Side-chain edits in a minibinder against a Bet v I family protein

The target was a Bet v I/Major latex protein domain-containing protein from Panicoideae, possibly a single domain of it.

Target sequence: MMKGSKGHELEADVPASELWKIYGTLRFVALVHELLPLVVHQVEVVRGDGSVGTVIKVTFPPGNPCVQTYSEEFVKIDDENRVKEAAVIEGDLLSLGFITYVTRFQITEKGPSSSVITSTVEYEYHDGRPELEAAASTAPLAAAA

Starting binder: SVREKIRELQRNMPSMSLEEIQREAARLLREVLELPDDEREELAAGFFNLIHKIIANVVFRRR

Backbone model:
């Protein structure tokens, strides 16, 4: 059993409460779809309203070599600490060989008009699949989560 | 290089139309996805930053 984690931080000149209205809700993935349709081709809300238990299905444009579609469930939304976690429950990431795959956004206040956006992916896969380490990335799923 | 193109888009974004930003971001994503695995991880992080900057430009700075 191999376990891994990858993460990134970005500073933004935006108050944490304003970022959280986007990153802690369905607004984030809707905005990525609206603004960057060539990054996220389709988002379907399978069930839920953006709270814990919400399931979305994300489809990338045709020709993506690794992942075309997957579904994720929002498993944690902590408004006090501004943390959202989504677990992949179906689709190409699991078919590729991941046993677990969880993404996390956290918005940290650095000042009244500045924040840090932390994006993390945590995953597990079987020992015989070291190529999956490179397949784990924060970029495509951060756009979807 | 793809890294230089990502930085250039970030630098030029205030003077670009939304349609131009969308086209360039999509092209850069395809280039990143075609890179060898070790290079892809590093530049995917740069593309992640680009997505967040696009959101900030459109949502918080377009006034």
């Amino acid at each position: 059993m191999m376990k891994g984690s990858k993460g990134h931080e970005l500073e933004a000149d935006v108050p944490a409460s304003e970022l959280w209205k986007i990153y802690g809700t369905l607004r984030f993935v809707a905005l990525v779809h609206e603004l960057l349709p060539l990054v996220v081709h389709q988002v379907e809300v399978v069930r839920g309203d953006g709270s814990v238990g919400t399931v979305i299905k994300v489809t990338f444009p045709p020709g993506n070599p690794c992942v075309q579609t997957y579904s994720e469930e929002f498993v944690k939304i902590d408004d006090e600490n501004r943390v959202k976690e989504a677990a992949v429950i179906e689709g190409d990431l699991l078919s590729l060989g991941f046993i677990t795959y969880v993404t996390r956004f956290q918005i940290t206040e650095k000042g009244p008009s500045s924040s840090v956006i932390t994006s993390t992916v945590e995953y597990e896969y079987h020992d015989g699949r070291p190529e999956l380490e490179a397949a784990a990335s924060t970029a495509p799923l951060a756009a979807a989560a | 290089s793809v890294r230089e193109k990502i930085r250039e888009l970030q630098r030029n974004m205030p003077s670009m139309s939304l349609e131009e930003i969308q086209r360039e971001a999509a092209r850069l994503l395809r280039e990143v996805l075609e890179l060898p695995d070790d290079e892809r991880e590093e530049l995917a992080a740069g593309f992640f930053n680009l997505i967040h900057k696009i959101i900030a430009n459109v949502v918080f700075r377009r006034r």

All structures and outcomes here are computed predictions, untested by experiment.

The first candidate combined E41D and A45L, which seemed in the prediction to leave affinity intact. In the binder's third helix, Asp41 kept the glutamate's salt bridge to target Lys6 and added hydrogen bonds to target Ser137, while the bulkier Leu45 traded target His8 for Ser137. Gains and losses may have cancelled, and the starting design remained the running best.

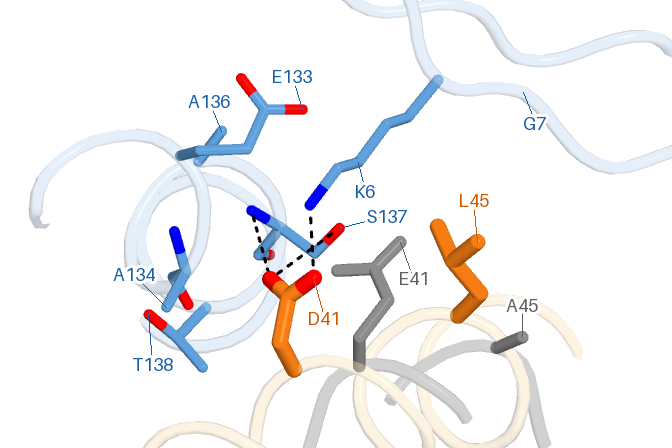
E41D and A45L near target Lys6, Ala134 and Ser137, with old side chains gray, new ones orange and target residues blue. Only one of the repeated predictions is pictured each time, with dashes for its possible hydrogen bonds; the discussion ignores those that don't recur across predictions.

The F47H and I55L variant was predicted to bind the target far worse. Binder Phe47 had only grazed target Val39, whereas Ile55 had rested against target Phe28. The edited binder could not be placed reliably, so the fault might lie with the more polar ring, the differently branched chain or both. Neither edit was kept.

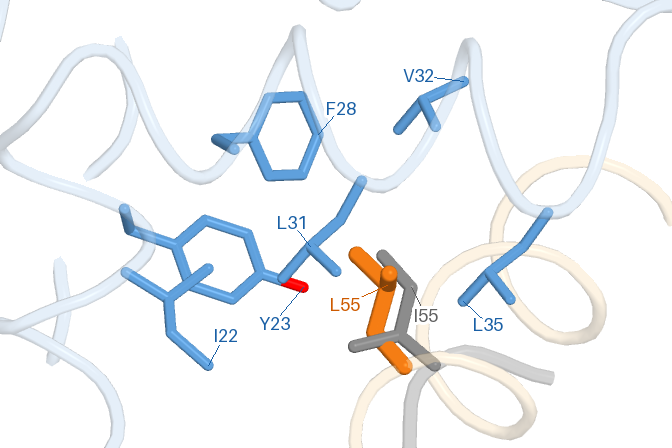
I55L among target Ile22, Tyr23, Phe28 and Leu31.

The binder with V58D was a stronger predicted hit and became the running best. Late in the third helix, Asp58 lay against target Leu35 as valine had. Elsewhere, binder Glu41 gained hydrogen bonds to the backbone of target Ala136 and Ser137, while a few nonpolar contacts lapsed. A carboxylate is an unlikely partner for leucine, and the local contacts did not explain the gain.

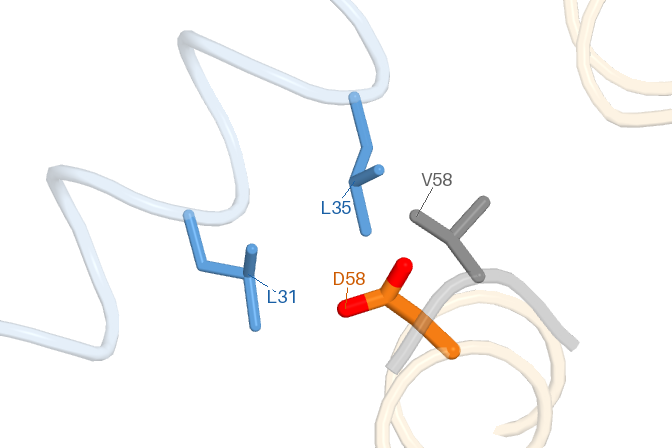
V58D beside target Leu31 and Leu35.

Q22N with A44N seemed to diminish predicted affinity. In the binder's second helix, Gln22 had hydrogen-bonded to the backbone of target Leu35; the shorter Asn22 bonded to that of Leu38 and lay along Leu36 and Pro37. Asn44 turned alanine's slight contact with target Ser137 into a hydrogen bond, but binder Glu41 lost its backbone bonds there, perhaps through competition. The pair was dropped.

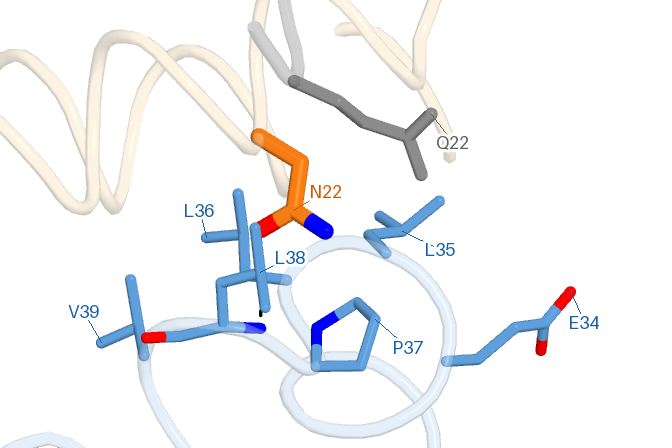
Q22N along target Leu35, Leu36, Pro37 and Leu38.

The L29M and I54T variant bound worse in the prediction and was set aside. In the binder's second helix, Met29 reached target Leu141 in place of Val39. Thr54 kept isoleucine's contacts with target Leu35 and Leu36 but brought a hydroxyl to a greasy surface. That mismatch may have mattered, as may the renewed loss of binder Glu41's bonds to target Ala136 and Ser137.

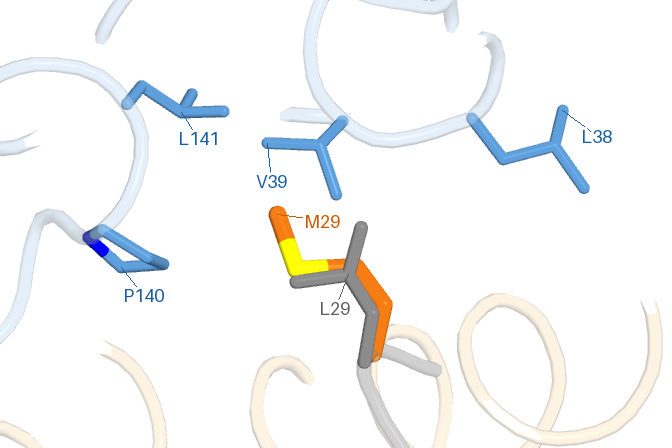
L29M near target Val39 and Leu141.

The binder with E41K and R62I was a far weaker predicted hit than the running best and was discarded. Binder Glu41 had paired with target Lys6 and hydrogen-bonded along target Ala136 to Thr138; lysine merely touched Ala134 and Thr138. Ile62 removed a positive charge near target Arg27 but found no stable partner. Charge reversal beside Lys6 was the likelier cause.

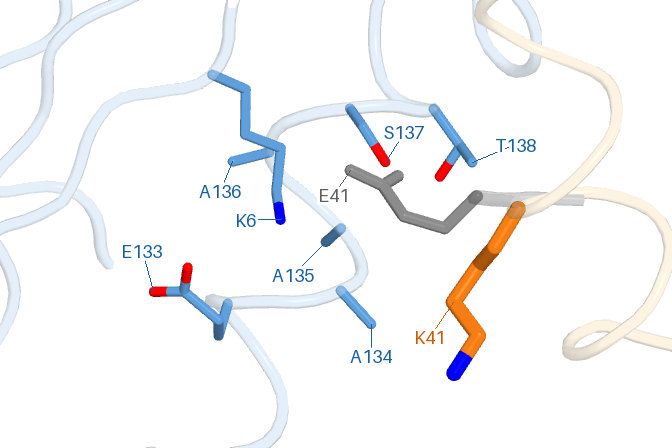
E41K near target Lys6 and the stretch from Glu133 to Thr138.

H52M with R62D seemed to diminish predicted affinity greatly, leaving no dependable model of the complex, and neither edit was retained. Binder His52 had hydrogen-bonded to target Tyr23 while nestling among Phe28, Phe105, Ile117 and Ser119. Methionine offers neither the ring nor a comparable hydrogen bond. Since an aspartate at binder position 62 should suit target Arg27, suspicion fell mainly on losing the histidine.

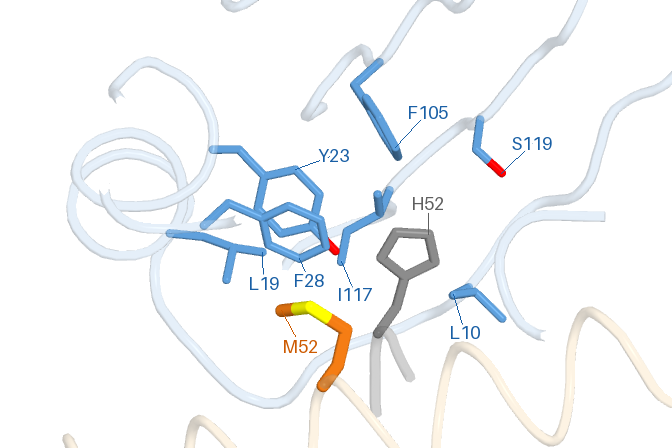
H52M among target Tyr23, Phe28, Phe105 and Ile117.

The I54V and F60K variant was predicted to bind better and became the running best. Binder Val54 covered target Leu35 and Leu36 with a smaller, still nonpolar side chain. Phe60 had only skimmed target Asp13 and Val14, whereas Lys60 settled against both, plausibly helped by its positive charge near the aspartate. Binder Ile55 also gained target Ile22 and Leu31. The two edits' contributions could not be separated.

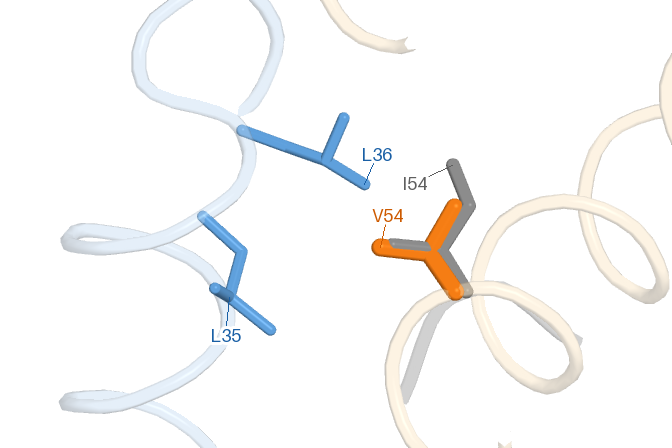
I54V beside target Leu35 and Leu36.

The binder with Q22L and E41Q was a much weaker predicted hit, with no trustworthy placement on the target, and was dropped. Leucine could not make binder Gln22's hydrogen bond to the backbone of target Leu35, and neutral glutamine could not make Glu41's salt bridge to target Lys6. Two separate polar anchors were removed together, and either loss might have been decisive.

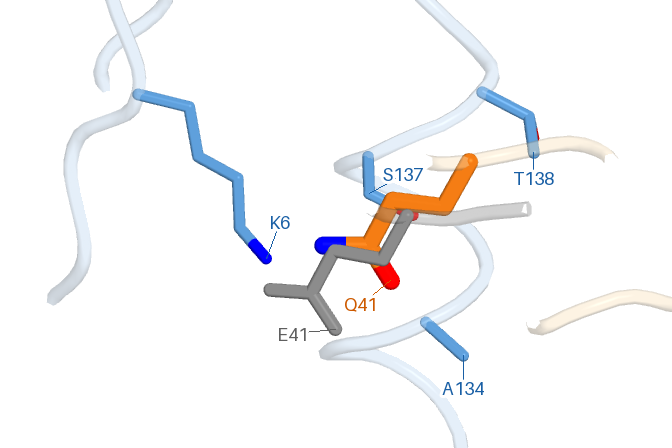
E41Q near target Lys6 and Ser137.

Q22M with A44V seemed to lower predicted affinity sharply and was not kept. Binder Met22 touched target Leu35 and Pro37 but gave up the backbone hydrogen bond. Val44 met target Thr138 and Pro140, where alanine had brushed Ser137 and Leu141, and binder Asn49 lost its bond to the backbone of target Glu9. Added nonpolar contact apparently could not replace the hydrogen bonds.

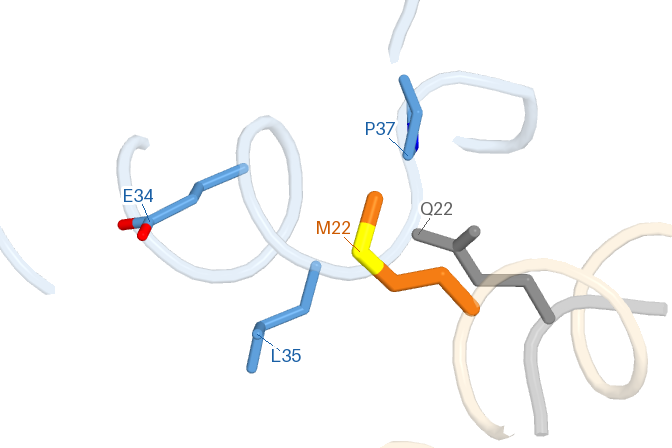
Q22M near target Glu34, Leu35 and Pro37.

The A45D and N49K variant bound worse in the prediction, so the running best stood. Binder Asp45 stayed against target His8, as alanine had. Asn49 had touched target His8 and Leu10 and hydrogen-bonded to the backbone of Glu9, while Lys49 kept only His8. A short amide probably fitted the edge of this strand better than a long, charged chain.

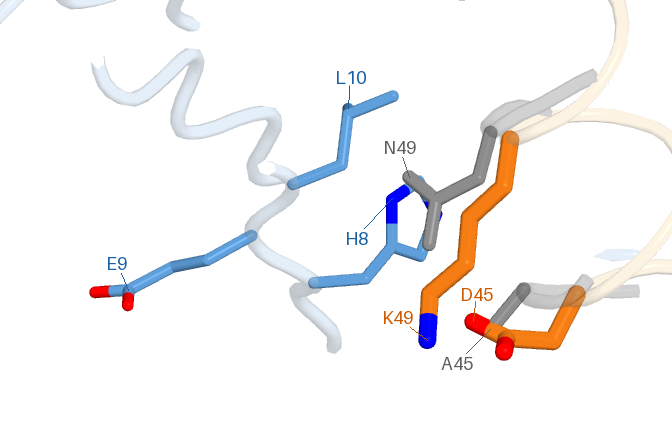
N49K and A45D beside target His8, Glu9 and Leu10.

The binder with F48L and A56K was a far weaker predicted hit and was discarded. Binder Phe48 had spanned target His8 and Leu141, and Ala56 had sat just within reach of target Ala12 and Val14. No reliable arrangement emerged after the edits. Leucine may have lacked the reach, or lysine may have crowded a space suited to alanine.

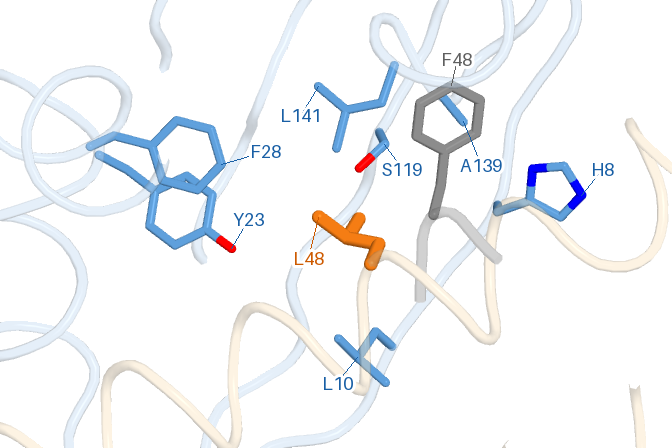
F48L among target His8, Phe28 and Leu141.

F48M with V59I seemed to enhance predicted affinity, and both were carried into the running best. Binder Met48 kept target His8 and exchanged Leu141 for Phe105, Thr138 and Ala142, suggesting that a long, flexible chain followed this hollow well. Ile59, one carbon larger than valine, extended its contact from target Val14 to Glu18, Leu19 and Ile22. Either improvement in fit could have contributed.

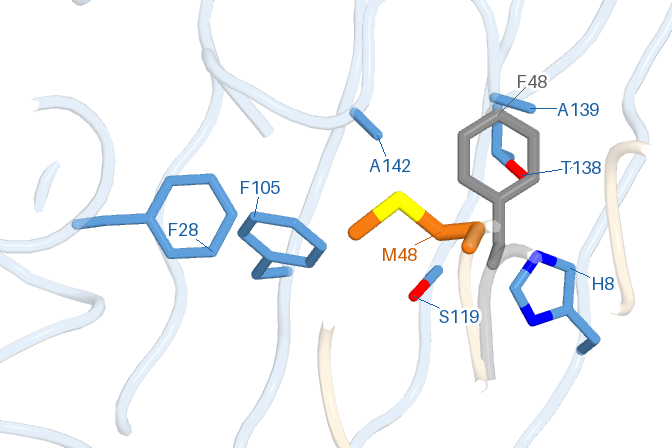
F48M among target His8, Phe105, Thr138 and Ala142.

The Q22N and I55V variant was predicted to bind better and became the running best. Binder Asn22 again moved the backbone hydrogen bond from target Leu35 to Leu38 and lay along Leu36 and Pro37. Val55 kept isoleucine's contacts with target Ile22, Tyr23, Phe28 and Leu31, with the same branching and less bulk. Q22N had fared worse alongside A44N in an earlier design, so its value may depend on context, or the other edit may have decided each outcome.

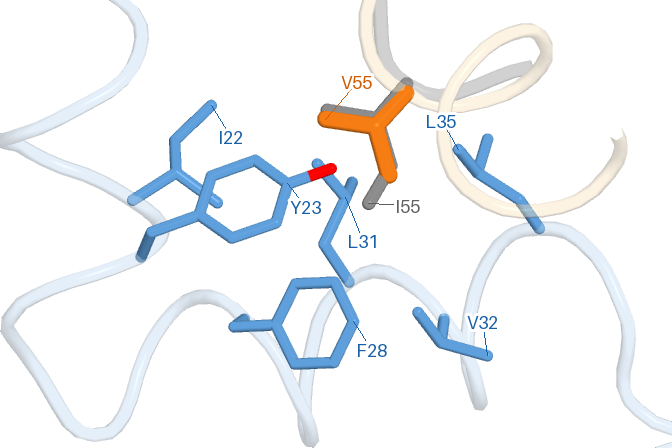
I55V among target Ile22, Tyr23, Phe28 and Leu31.

The binder with D58S was a far weaker predicted hit and was not retained. Binder Ser58 touched target Leu35 just as aspartate had, so the contacts did not explain the fall. With aspartate outperforming both valine and serine in single edits, its negative charge may have mattered, perhaps by offsetting the nearby positive charges of binder Arg62 and target Arg27.

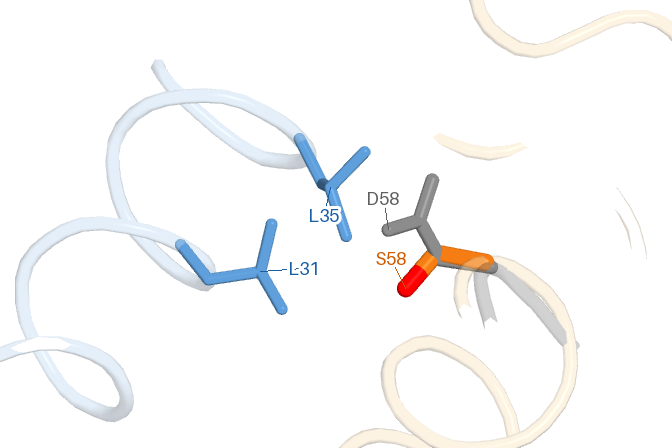
D58S beside target Leu31 and Leu35.

S15R with N49K seemed to diminish predicted affinity greatly and was set aside. Position 15, in the binder's first helix, made no lasting target contact as either residue. Lys49 still touched target His8 but lost asparagine's hydrogen bonds to His8 and the Glu9 backbone, along with its contact with Leu10. Those losses offered the more direct explanation, though an indirect effect of Arg15 remained possible.

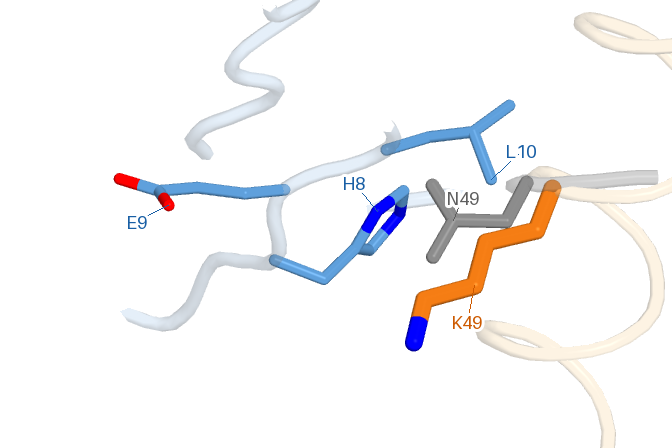
N49K beside target His8, Glu9 and Leu10.

The R23A and N49K variant bound worse in the prediction and was dropped. Binder position 23 only grazed target Leu38, whether arginine or alanine. Lys49 touched target His8 and Leu10 but again made neither hydrogen bond. Since N49K fared poorly with every partner edit, the asparagine's bonds probably mattered.

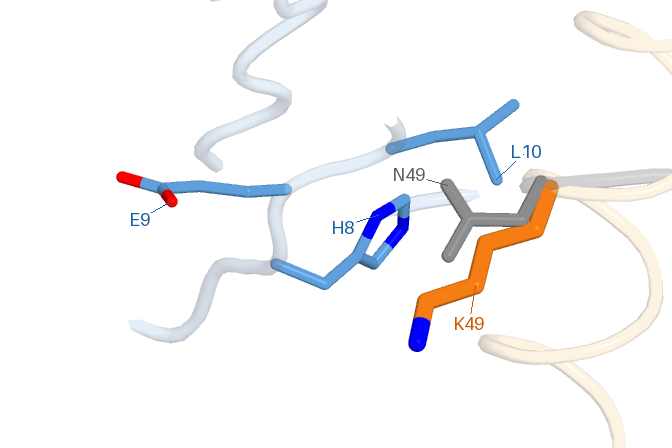
N49K against the target strand bearing His8, Glu9 and Leu10.

The best design overall carried Q22N, F48M, I54V, I55V, V58D, V59I and F60K. It was predicted to bind far better than the starting design, with a confidently modelled interface.

Final binder: SVREKIRELQRNMPSMSLEEINREAARLLREVLELPDDEREELAAGFMNLIHKVVANDIKRRR

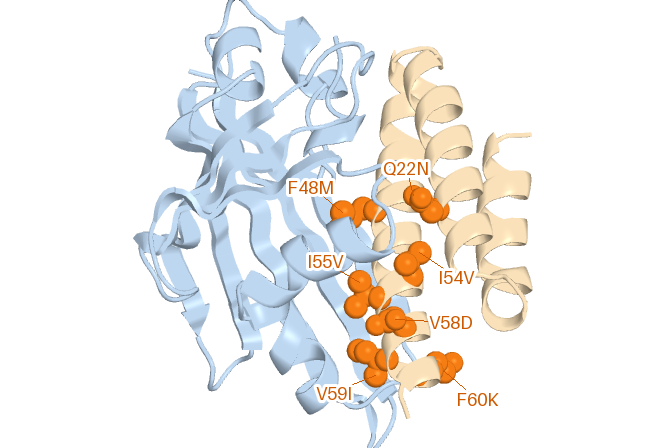
The whole final complex, with the target pale blue, the binder pale orange and side chains that differ from the start as orange spheres.

The predictions favored a binder whose third helix carried most of the interface, with well-sized nonpolar side chains among specific polar anchors. The anchors were an acid at binder position 41 for target Lys6, Asn49 for target His8 and the Glu9 backbone, and His52 for target Tyr23. The second helix added an amide at position 22 for the backbone of target Leu35 to Leu38. The preferred nonpolar set was a flexible Met48 near target Phe105, compact valines at 54 and 55 against the target surface from Ile22 to Leu36, and Ile59 reaching target Leu19. Lys60 suited the neighborhood of target Asp13 and Val14, and Asp58 had the clearest individual support despite its unexplained role.

The predictions disfavored serine at binder position 58. They also argued against removing the charge at 41, placing lysine at 49, replacing His52, making 22 nonpolar or 54 polar, and using leucine at 48 or 55, although each of those edits was tried only in combination with another.